Target, an antitoxin Xre/MbcA/ParS-like toxin-binding domain-containing protein from Rhodococcus: MVDTIGTAGDDRGMSTAEKDFEVMAHRLVEASGAPDERDLAYARAGLDGIVNGLKARRAWSEHVGDILTPSEALAVAGWTRAALSKAVREHRVLRLTGGNGKYGYAAAGFTDVRPAKPILGIQQVLRVWADVDPQGWSTVAWLAAEQPELGGRTPRRALLDGDVPVVARAARAAASRLAA

Starting binder, a nanobody (VHH) of 125 residues: EVQLVESGGRLVRTGGSLRLSCAASGYIGSIRRGGWFRQAPGKEREVVAAITAAYGVTYYADSVKGRFTISRDNAKNTVYLQMNSLKPEDTAVYYCARSQNIFFDYDDPSDIDYWGQGTQVTVSS

The site on the target includes a loop from G65 to T69, helical residues such as R58, S61, S71, E72, A107 and W137, and strand segments at L96 to G98 and K102 to G104. The nanobody meets it with all three of its binding loops, CDR1, CDR2 and CDR3. Numbering runs sequentially along each chain, with no antibody scheme, and residues belong to the binder unless marked as the target's.

All structures and binding effects here are computed by a model, and none is measured. Each design is made from the best one so far, called the reference, and compared with it.

## Design 1: I102L

Set against the starting binder, I102L is predicted to bind better, and it becomes the reference. At this CDR3 position, isoleucine rests against target I67, whereas leucine reaches target W137. Neighbouring F103 gains contact with target I67 and L96, and Y55 with target R156. Leucine is as hydrophobic as isoleucine but branches farther from the backbone, which may help the loop settle in this setting.

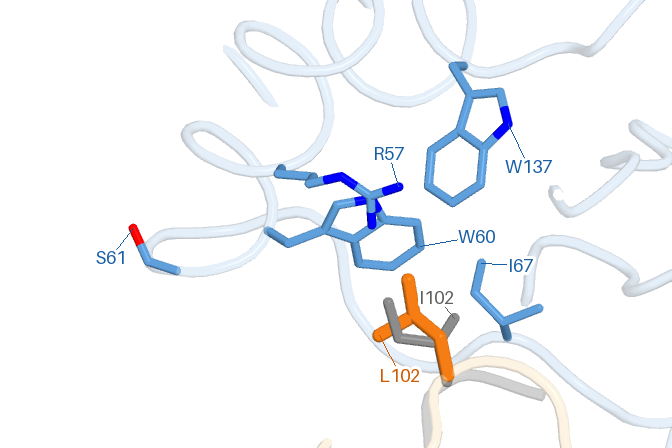
I102L near target I67 and W137, with the old side chain in gray, the new one in orange and target residues in blue. Only one of the repeated predictions is pictured each time, with dashes for its possible hydrogen bonds; only those that persist from model to model count as bonds in the text.

## Design 2: N101A

N101A produces tighter predicted binding than the reference and is carried forward. Neither asparagine nor alanine keeps a steady hold on the target from this CDR3 position, so the contacts do not explain the gain. An indirect effect on the shape of the loop is possible.

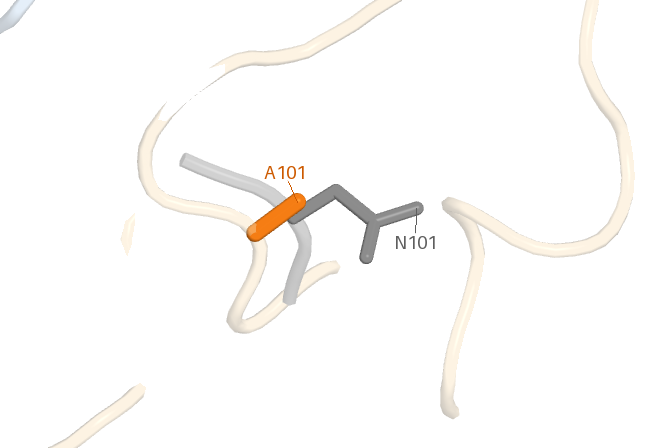
N101A, with no target residue near enough to be drawn.

## Design 3: Y106R

With the reference as the baseline, Y106R sharply lowers predicted affinity and is discarded. The CDR3 tyrosine lies against target E72 and hydrogen bonds to it, while the arginine variant cannot be placed with confidence. Arginine might seem a natural partner for glutamate, but R33 already forms a salt bridge there. A second positive charge may be a poor exchange for a well-placed ring and hydroxyl.

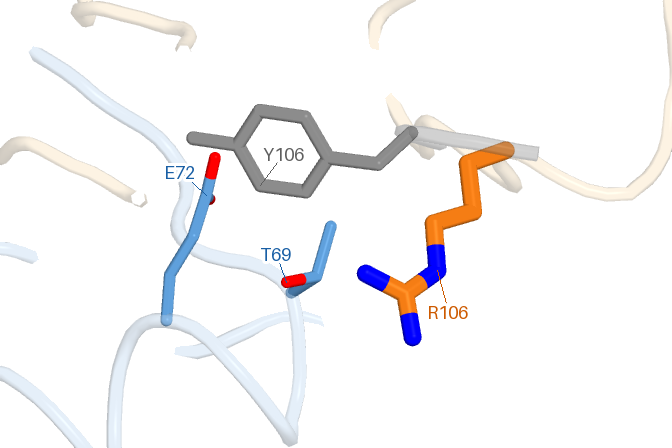
Y106R beside target T69 and E72.

## Design 4: R32T+D108Q

The R32T+D108Q design is expected to bind about as strongly as the reference, which stays. Position 32 in CDR1 only grazes target S61 and D66 with either side chain, and position 108 in CDR3 likewise only brushes target K102. Elsewhere, D111 loses its salt bridge to target K102, and Y106 gains contact with target T69. Both substituted positions look peripheral, although opposing effects could be cancelling.

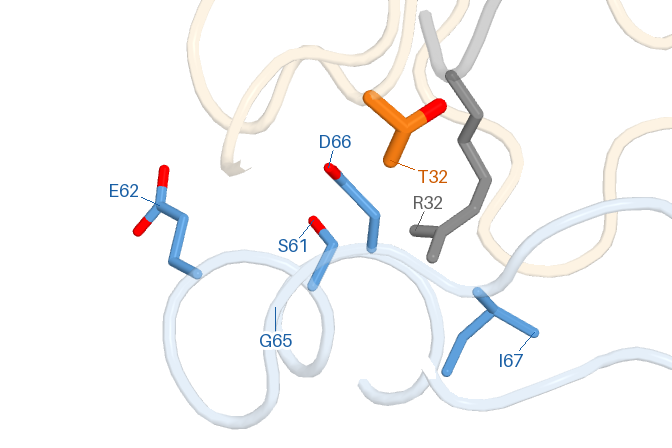
R32T near target S61, G65 and D66.

## Design 5: A53R

For A53R, computed affinity is similar to that of the reference, so alanine stays. Both side chains make only glancing contact with target D66 from CDR2, and Y106 again picks up target T69. The arginine forms no salt bridge with the nearby aspartate: opposite charges need suitable geometry as well as proximity.

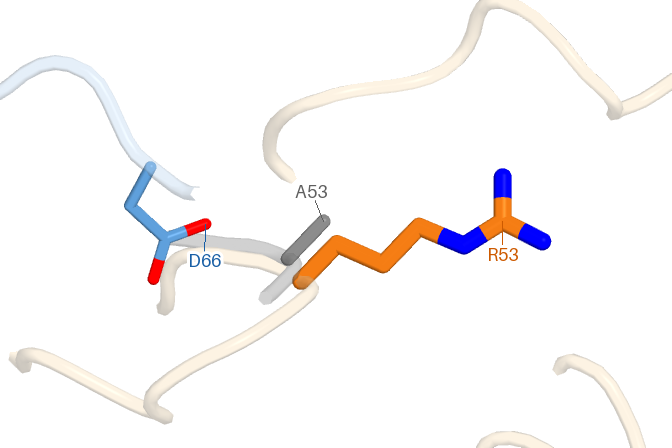
A53R beside target D66.

## Design 6: Y27V+L102R

When Y27V+L102R is set against the reference, its modelled binding is indistinguishable, and neither substitution is kept. Position 27 in CDR1 has no lasting target contact before or after. R102 retains the leucine's contacts with target I67 and W137 and adds target W60. Arginine's long hydrocarbon stem and flat charged tip can both lie against aromatic rings, which may explain how it stands in for leucine.

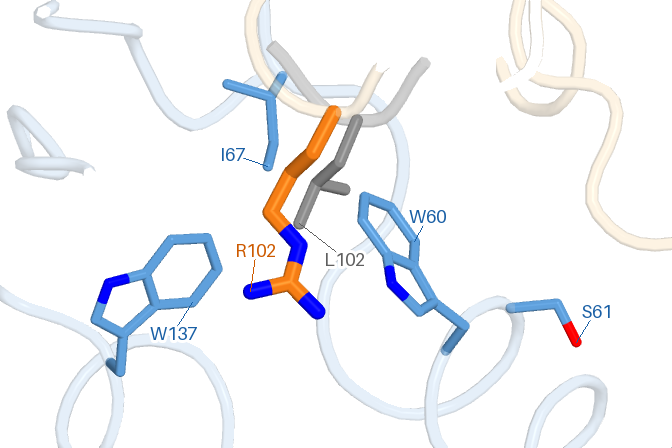
L102R among target W60, I67 and W137.

## Design 7: F103D

F103D produces far looser predicted binding than the reference and is dropped. This CDR3 phenylalanine nestles among target I67, W137 and both strand segments, L96 to G98 and K102 to G104. With aspartate, the model finds no reliable binding arrangement. The likely reason is that a short, charged side chain leaves the pocket unfilled and is costly to remove from water.

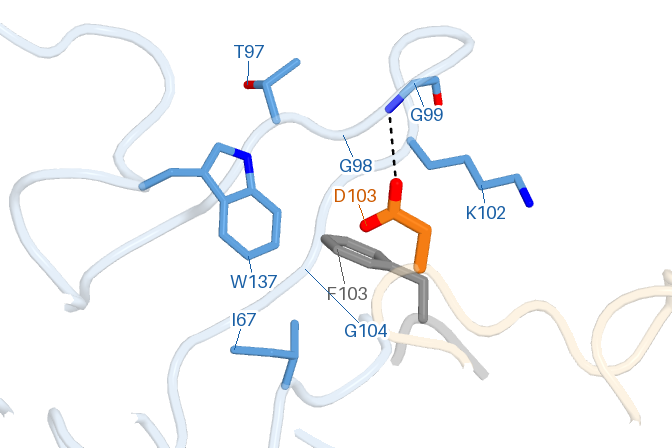
F103D among target I67, G98, K102 and W137.

## Design 8: Y59G

Relative to the reference, Y59G lowers predicted affinity, so tyrosine stays. Its ring leans on target S71 from CDR2, while glycine has no side chain to maintain that contact and may also loosen the backbone. The salt bridge from D111 to target K102 disappears too, but design 4 loses it with no net penalty, so the missing ring is the more likely cause.

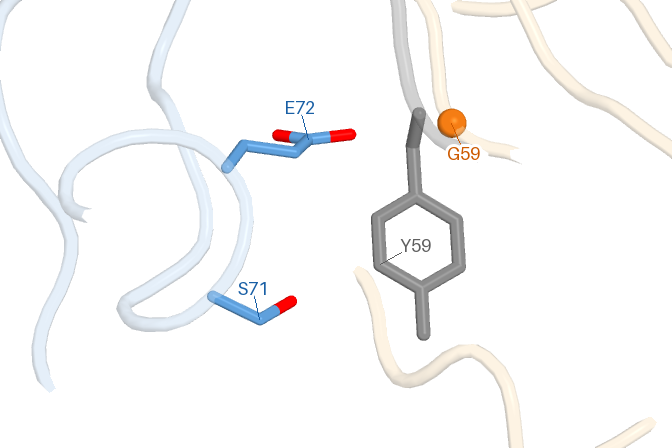
Y59G near target S71 and E72.

## Design 9: T52N

The T52N design is predicted to bind much more weakly than the reference and is set aside. In CDR2, threonine sits against target D66 and hydrogen bonds to it, whereas the asparagine variant has no dependable placement on the target. Asparagine can also donate hydrogen bonds, but its longer, flat amide may not fit where the compact threonine does.

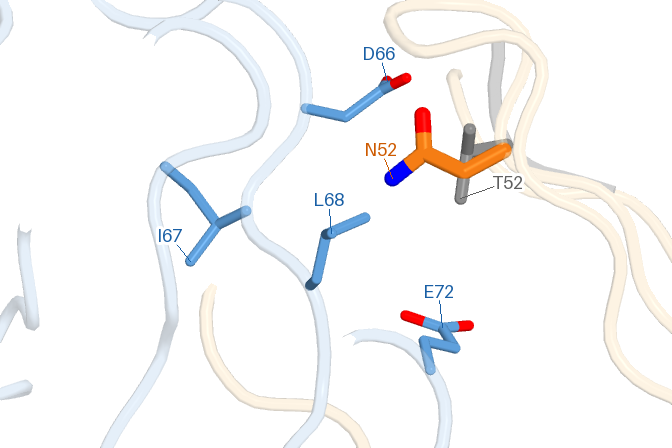
T52N laid onto the earlier design's pose, near target D66, I67, L68 and E72.

## Design 10: T52S

For T52S, computed affinity is far lower than that of the reference, and threonine is retained. Serine preserves both the hydrogen bond and the close contact with target D66, and Y59 even gains contact with target E72, so the contacts do not account for the loss. Serine and asparagine both lack threonine's branching methyl group, which may fill a small space or help hold the hydroxyl and the loop in position.

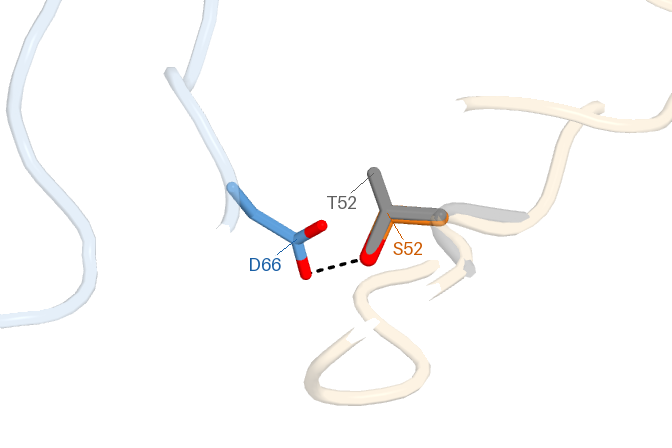
T52S beside target D66, with the old binder laid onto the new pose.

## Design 11: Y55Q+L102V

Set against the reference, Y55Q+L102V shows superior predicted binding and takes its place. In CDR2, Y55 touches target G65, D66, A107 and R156, and its backbone hydrogen bonds to that aspartate. Q55 concentrates on target D66, keeping the backbone bond and adding one from its side chain to the aspartate's backbone. V102 keeps target W137 but gives up target I67.

The binder also shifts on the target, with Y27 now hydrogen bonding to target R58 and Y106 touching target T69. Because the substitutions arrive together, neither can be given the credit.

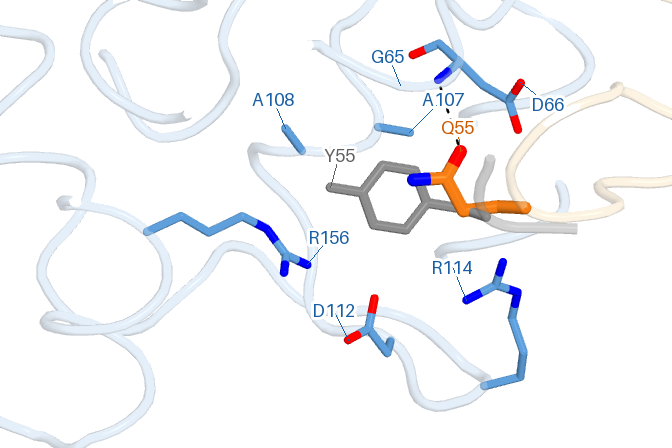
Y55Q near target G65, D66, A107 and R156.

## Design 12: Q55Y

Q55Y produces predicted binding equivalent to that of the new reference, which keeps its glutamine. Tyrosine preserves the bond from its own backbone to target D66 and trades the side-chain hydrogen bond for contact with target A107, A108 and R156. The pose moves, and Y27 loses its bond to target R58. Broader packing and a focused polar contact appear to be worth about the same here.

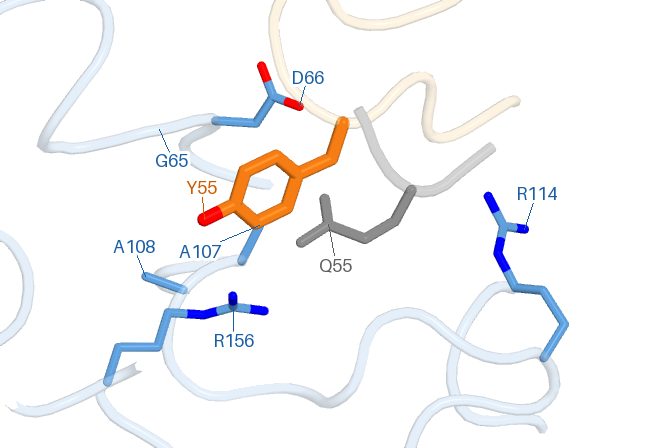
Q55Y near target D66, A107, A108 and R156.

## Design 13: A53R+Q55Y

A53R+Q55Y keeps modelled affinity at the level of the reference and is not carried forward. The binder repositions, and Y55 again spreads over target D66, A107, A108 and R156 in place of the glutamine's side-chain bond. R53, like alanine, only skims target D66. There is no sign that the two substitutions reinforce each other.

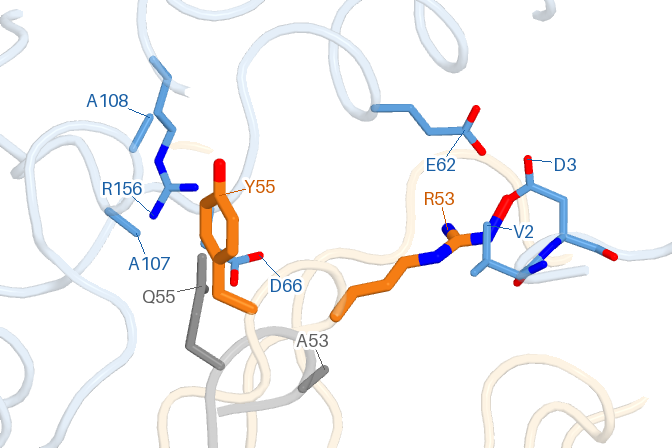
A53R+Q55Y with target E62, D66, A107, A108 and R156.

## Design 14: A53R

With A53R alone, the binder is expected to bind as strongly as the reference, which is unchanged. The pose shifts and the bond from Y27 to target R58 is lost, while position 53 remains at the fringe of target D66. Together with designs 5 and 13, this suggests that the position has room for a large side chain but offers arginine little to grip.

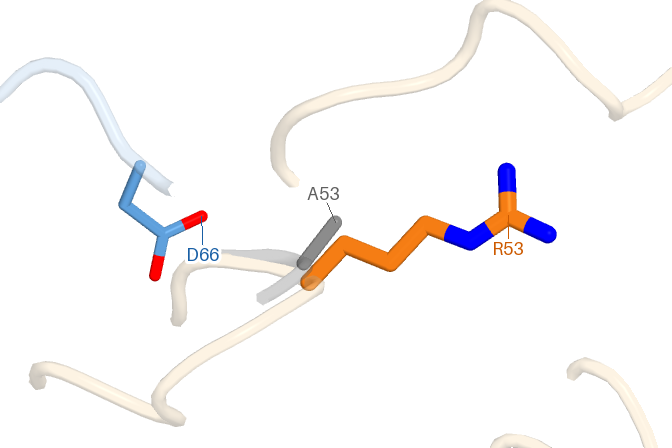
A53R beside target D66, with the old binder laid onto the new pose.

## Design 15: A54R

For A54R, predicted affinity is similar to that of the reference, so alanine stays. Arginine retains this CDR2 position's contact with target G65 and its backbone bond to target D66. It also presses against that aspartate and hydrogen bonds to the backbone of target E62. As the binder moves, V102 meets target S61 and D108 forms a salt bridge with target K102, while Y27 releases target R58. The added contacts may only just repay the cost of ordering a flexible side chain and stripping away its water.

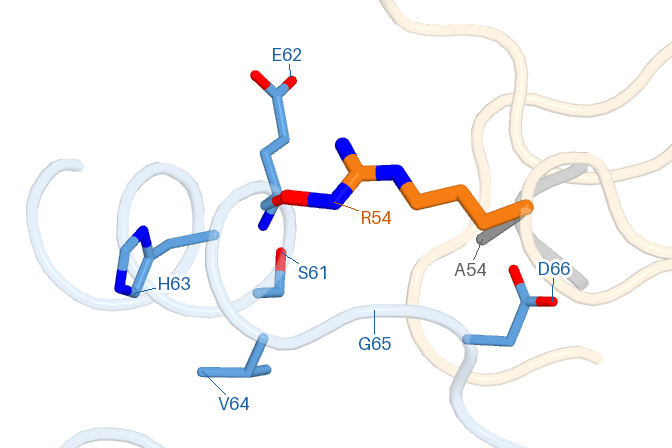
A54R along target E62, G65 and D66.

## Design 16: F103M

Set against the reference, F103M is indistinguishable in computed binding and is not kept. Methionine holds on to target K102, Y103, G104 and W137 but loses target I67 and L96 to G98. In the shifted pose, D105 touches target K102 and D108 forms a salt bridge with it, which may compensate. The contrast with aspartate suggests that this pocket needs hydrophobic bulk more than an aromatic ring as such.

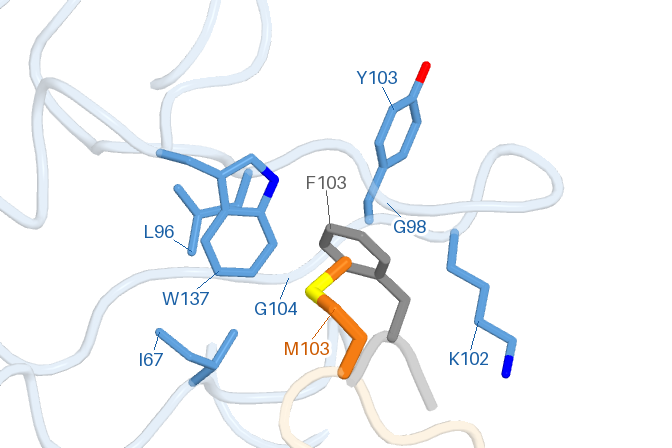
F103M among target I67, L96, K102, Y103 and W137.

## Design 17: V102I

V102I produces predicted binding equivalent to that of the reference, and valine remains. Both side chains rest on target W137, although the pose shifts. Isoleucine is the starting residue, which leucine improves on in design 1, yet here it matches valine. The preference among these similar side chains may therefore depend on the surrounding sequence, and the contacts give no simple ranking.

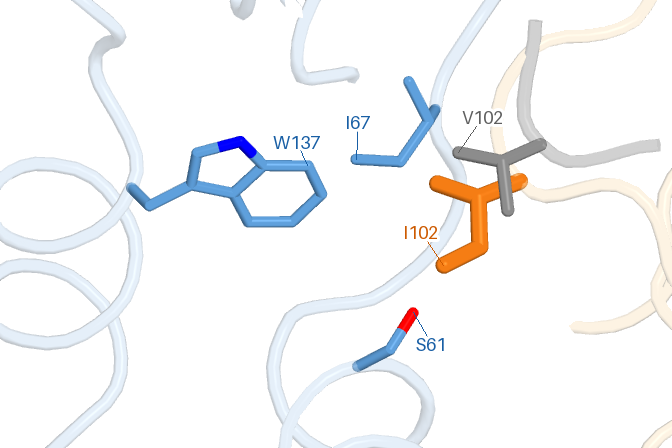
V102I near target S61, I67 and W137.

## Design 18: G56H

With the reference as the baseline, G56H lowers predicted affinity and is discarded. Glycine in CDR2 scarcely reaches target D66. Histidine hydrogen bonds to it, makes backbone bonds to target D66 and R114, and lies against target D66 and A107. D108 also gains a salt bridge with target K102.

However, the binder shifts: Q55 loses the bond from its backbone to target D66, A54 leaves target G65, and Y27 leaves target R58. Glycine's small size and backbone freedom may be what lets its neighbours sit well on the target loop.

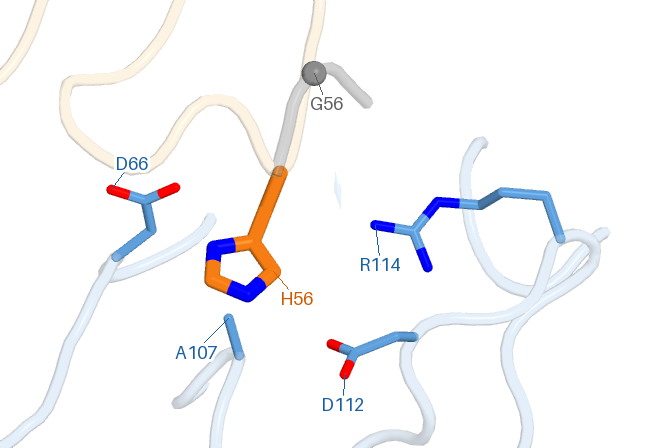
G56H near target D66, A107 and R114.

## The best design and what the target wants

The best design overall is design 11, which carries Y55Q+N101A+I102V relative to the start: EVQLVESGGRLVRTGGSLRLSCAASGYIGSIRRGGWFRQAPGKEREVVAAITAAQGVTYYADSVKGRFTISRDNAKNTVYLQMNSLKPEDTAVYYCARSQAVFFDYDDPSDIDYWGQGTQVTVSS

It is predicted to bind far better than the starting binder, and its interface is modelled with moderate confidence.

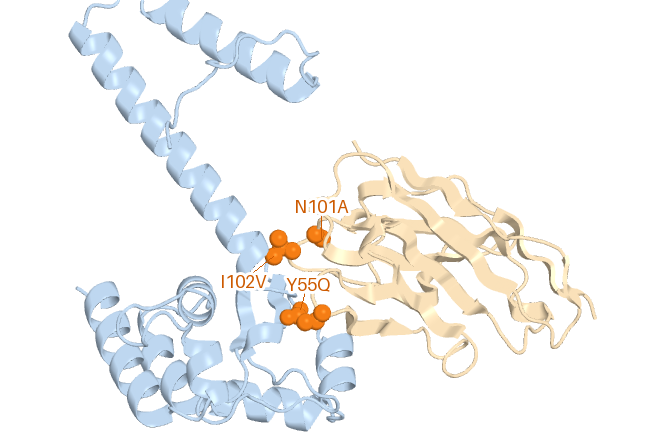
The whole final complex, with the target in pale blue, the binder in pale orange and the side chains that differ from the start as orange spheres.

The predictions favor a CDR2 that fits closely around target D66, with threonine at 52, glycine at 56, and backbone hydrogen bonds from 54 and 55. Either glutamine or tyrosine serves at 55, and tyrosine at 59 covers target S71. In CDR3, they favor a bulky hydrophobic residue at 103, phenylalanine or methionine, between the target's strands and its W137, and tyrosine at 106 against target E72. Alanine is preferred to asparagine at 101, while 102 accepts several side chains able to lie against target W137. R33, V57 and F104 also contact the target, but no design tests them.

The changes to avoid, by these predictions, are aspartate at 103, arginine at 106, loss of the side chain at 59, histidine at 56, and asparagine or even serine at 52. Arginine at 53 or 54 is tolerated but brings no computed gain, so preserving the close fit at the core of the site appears to matter more than adding contacts around it.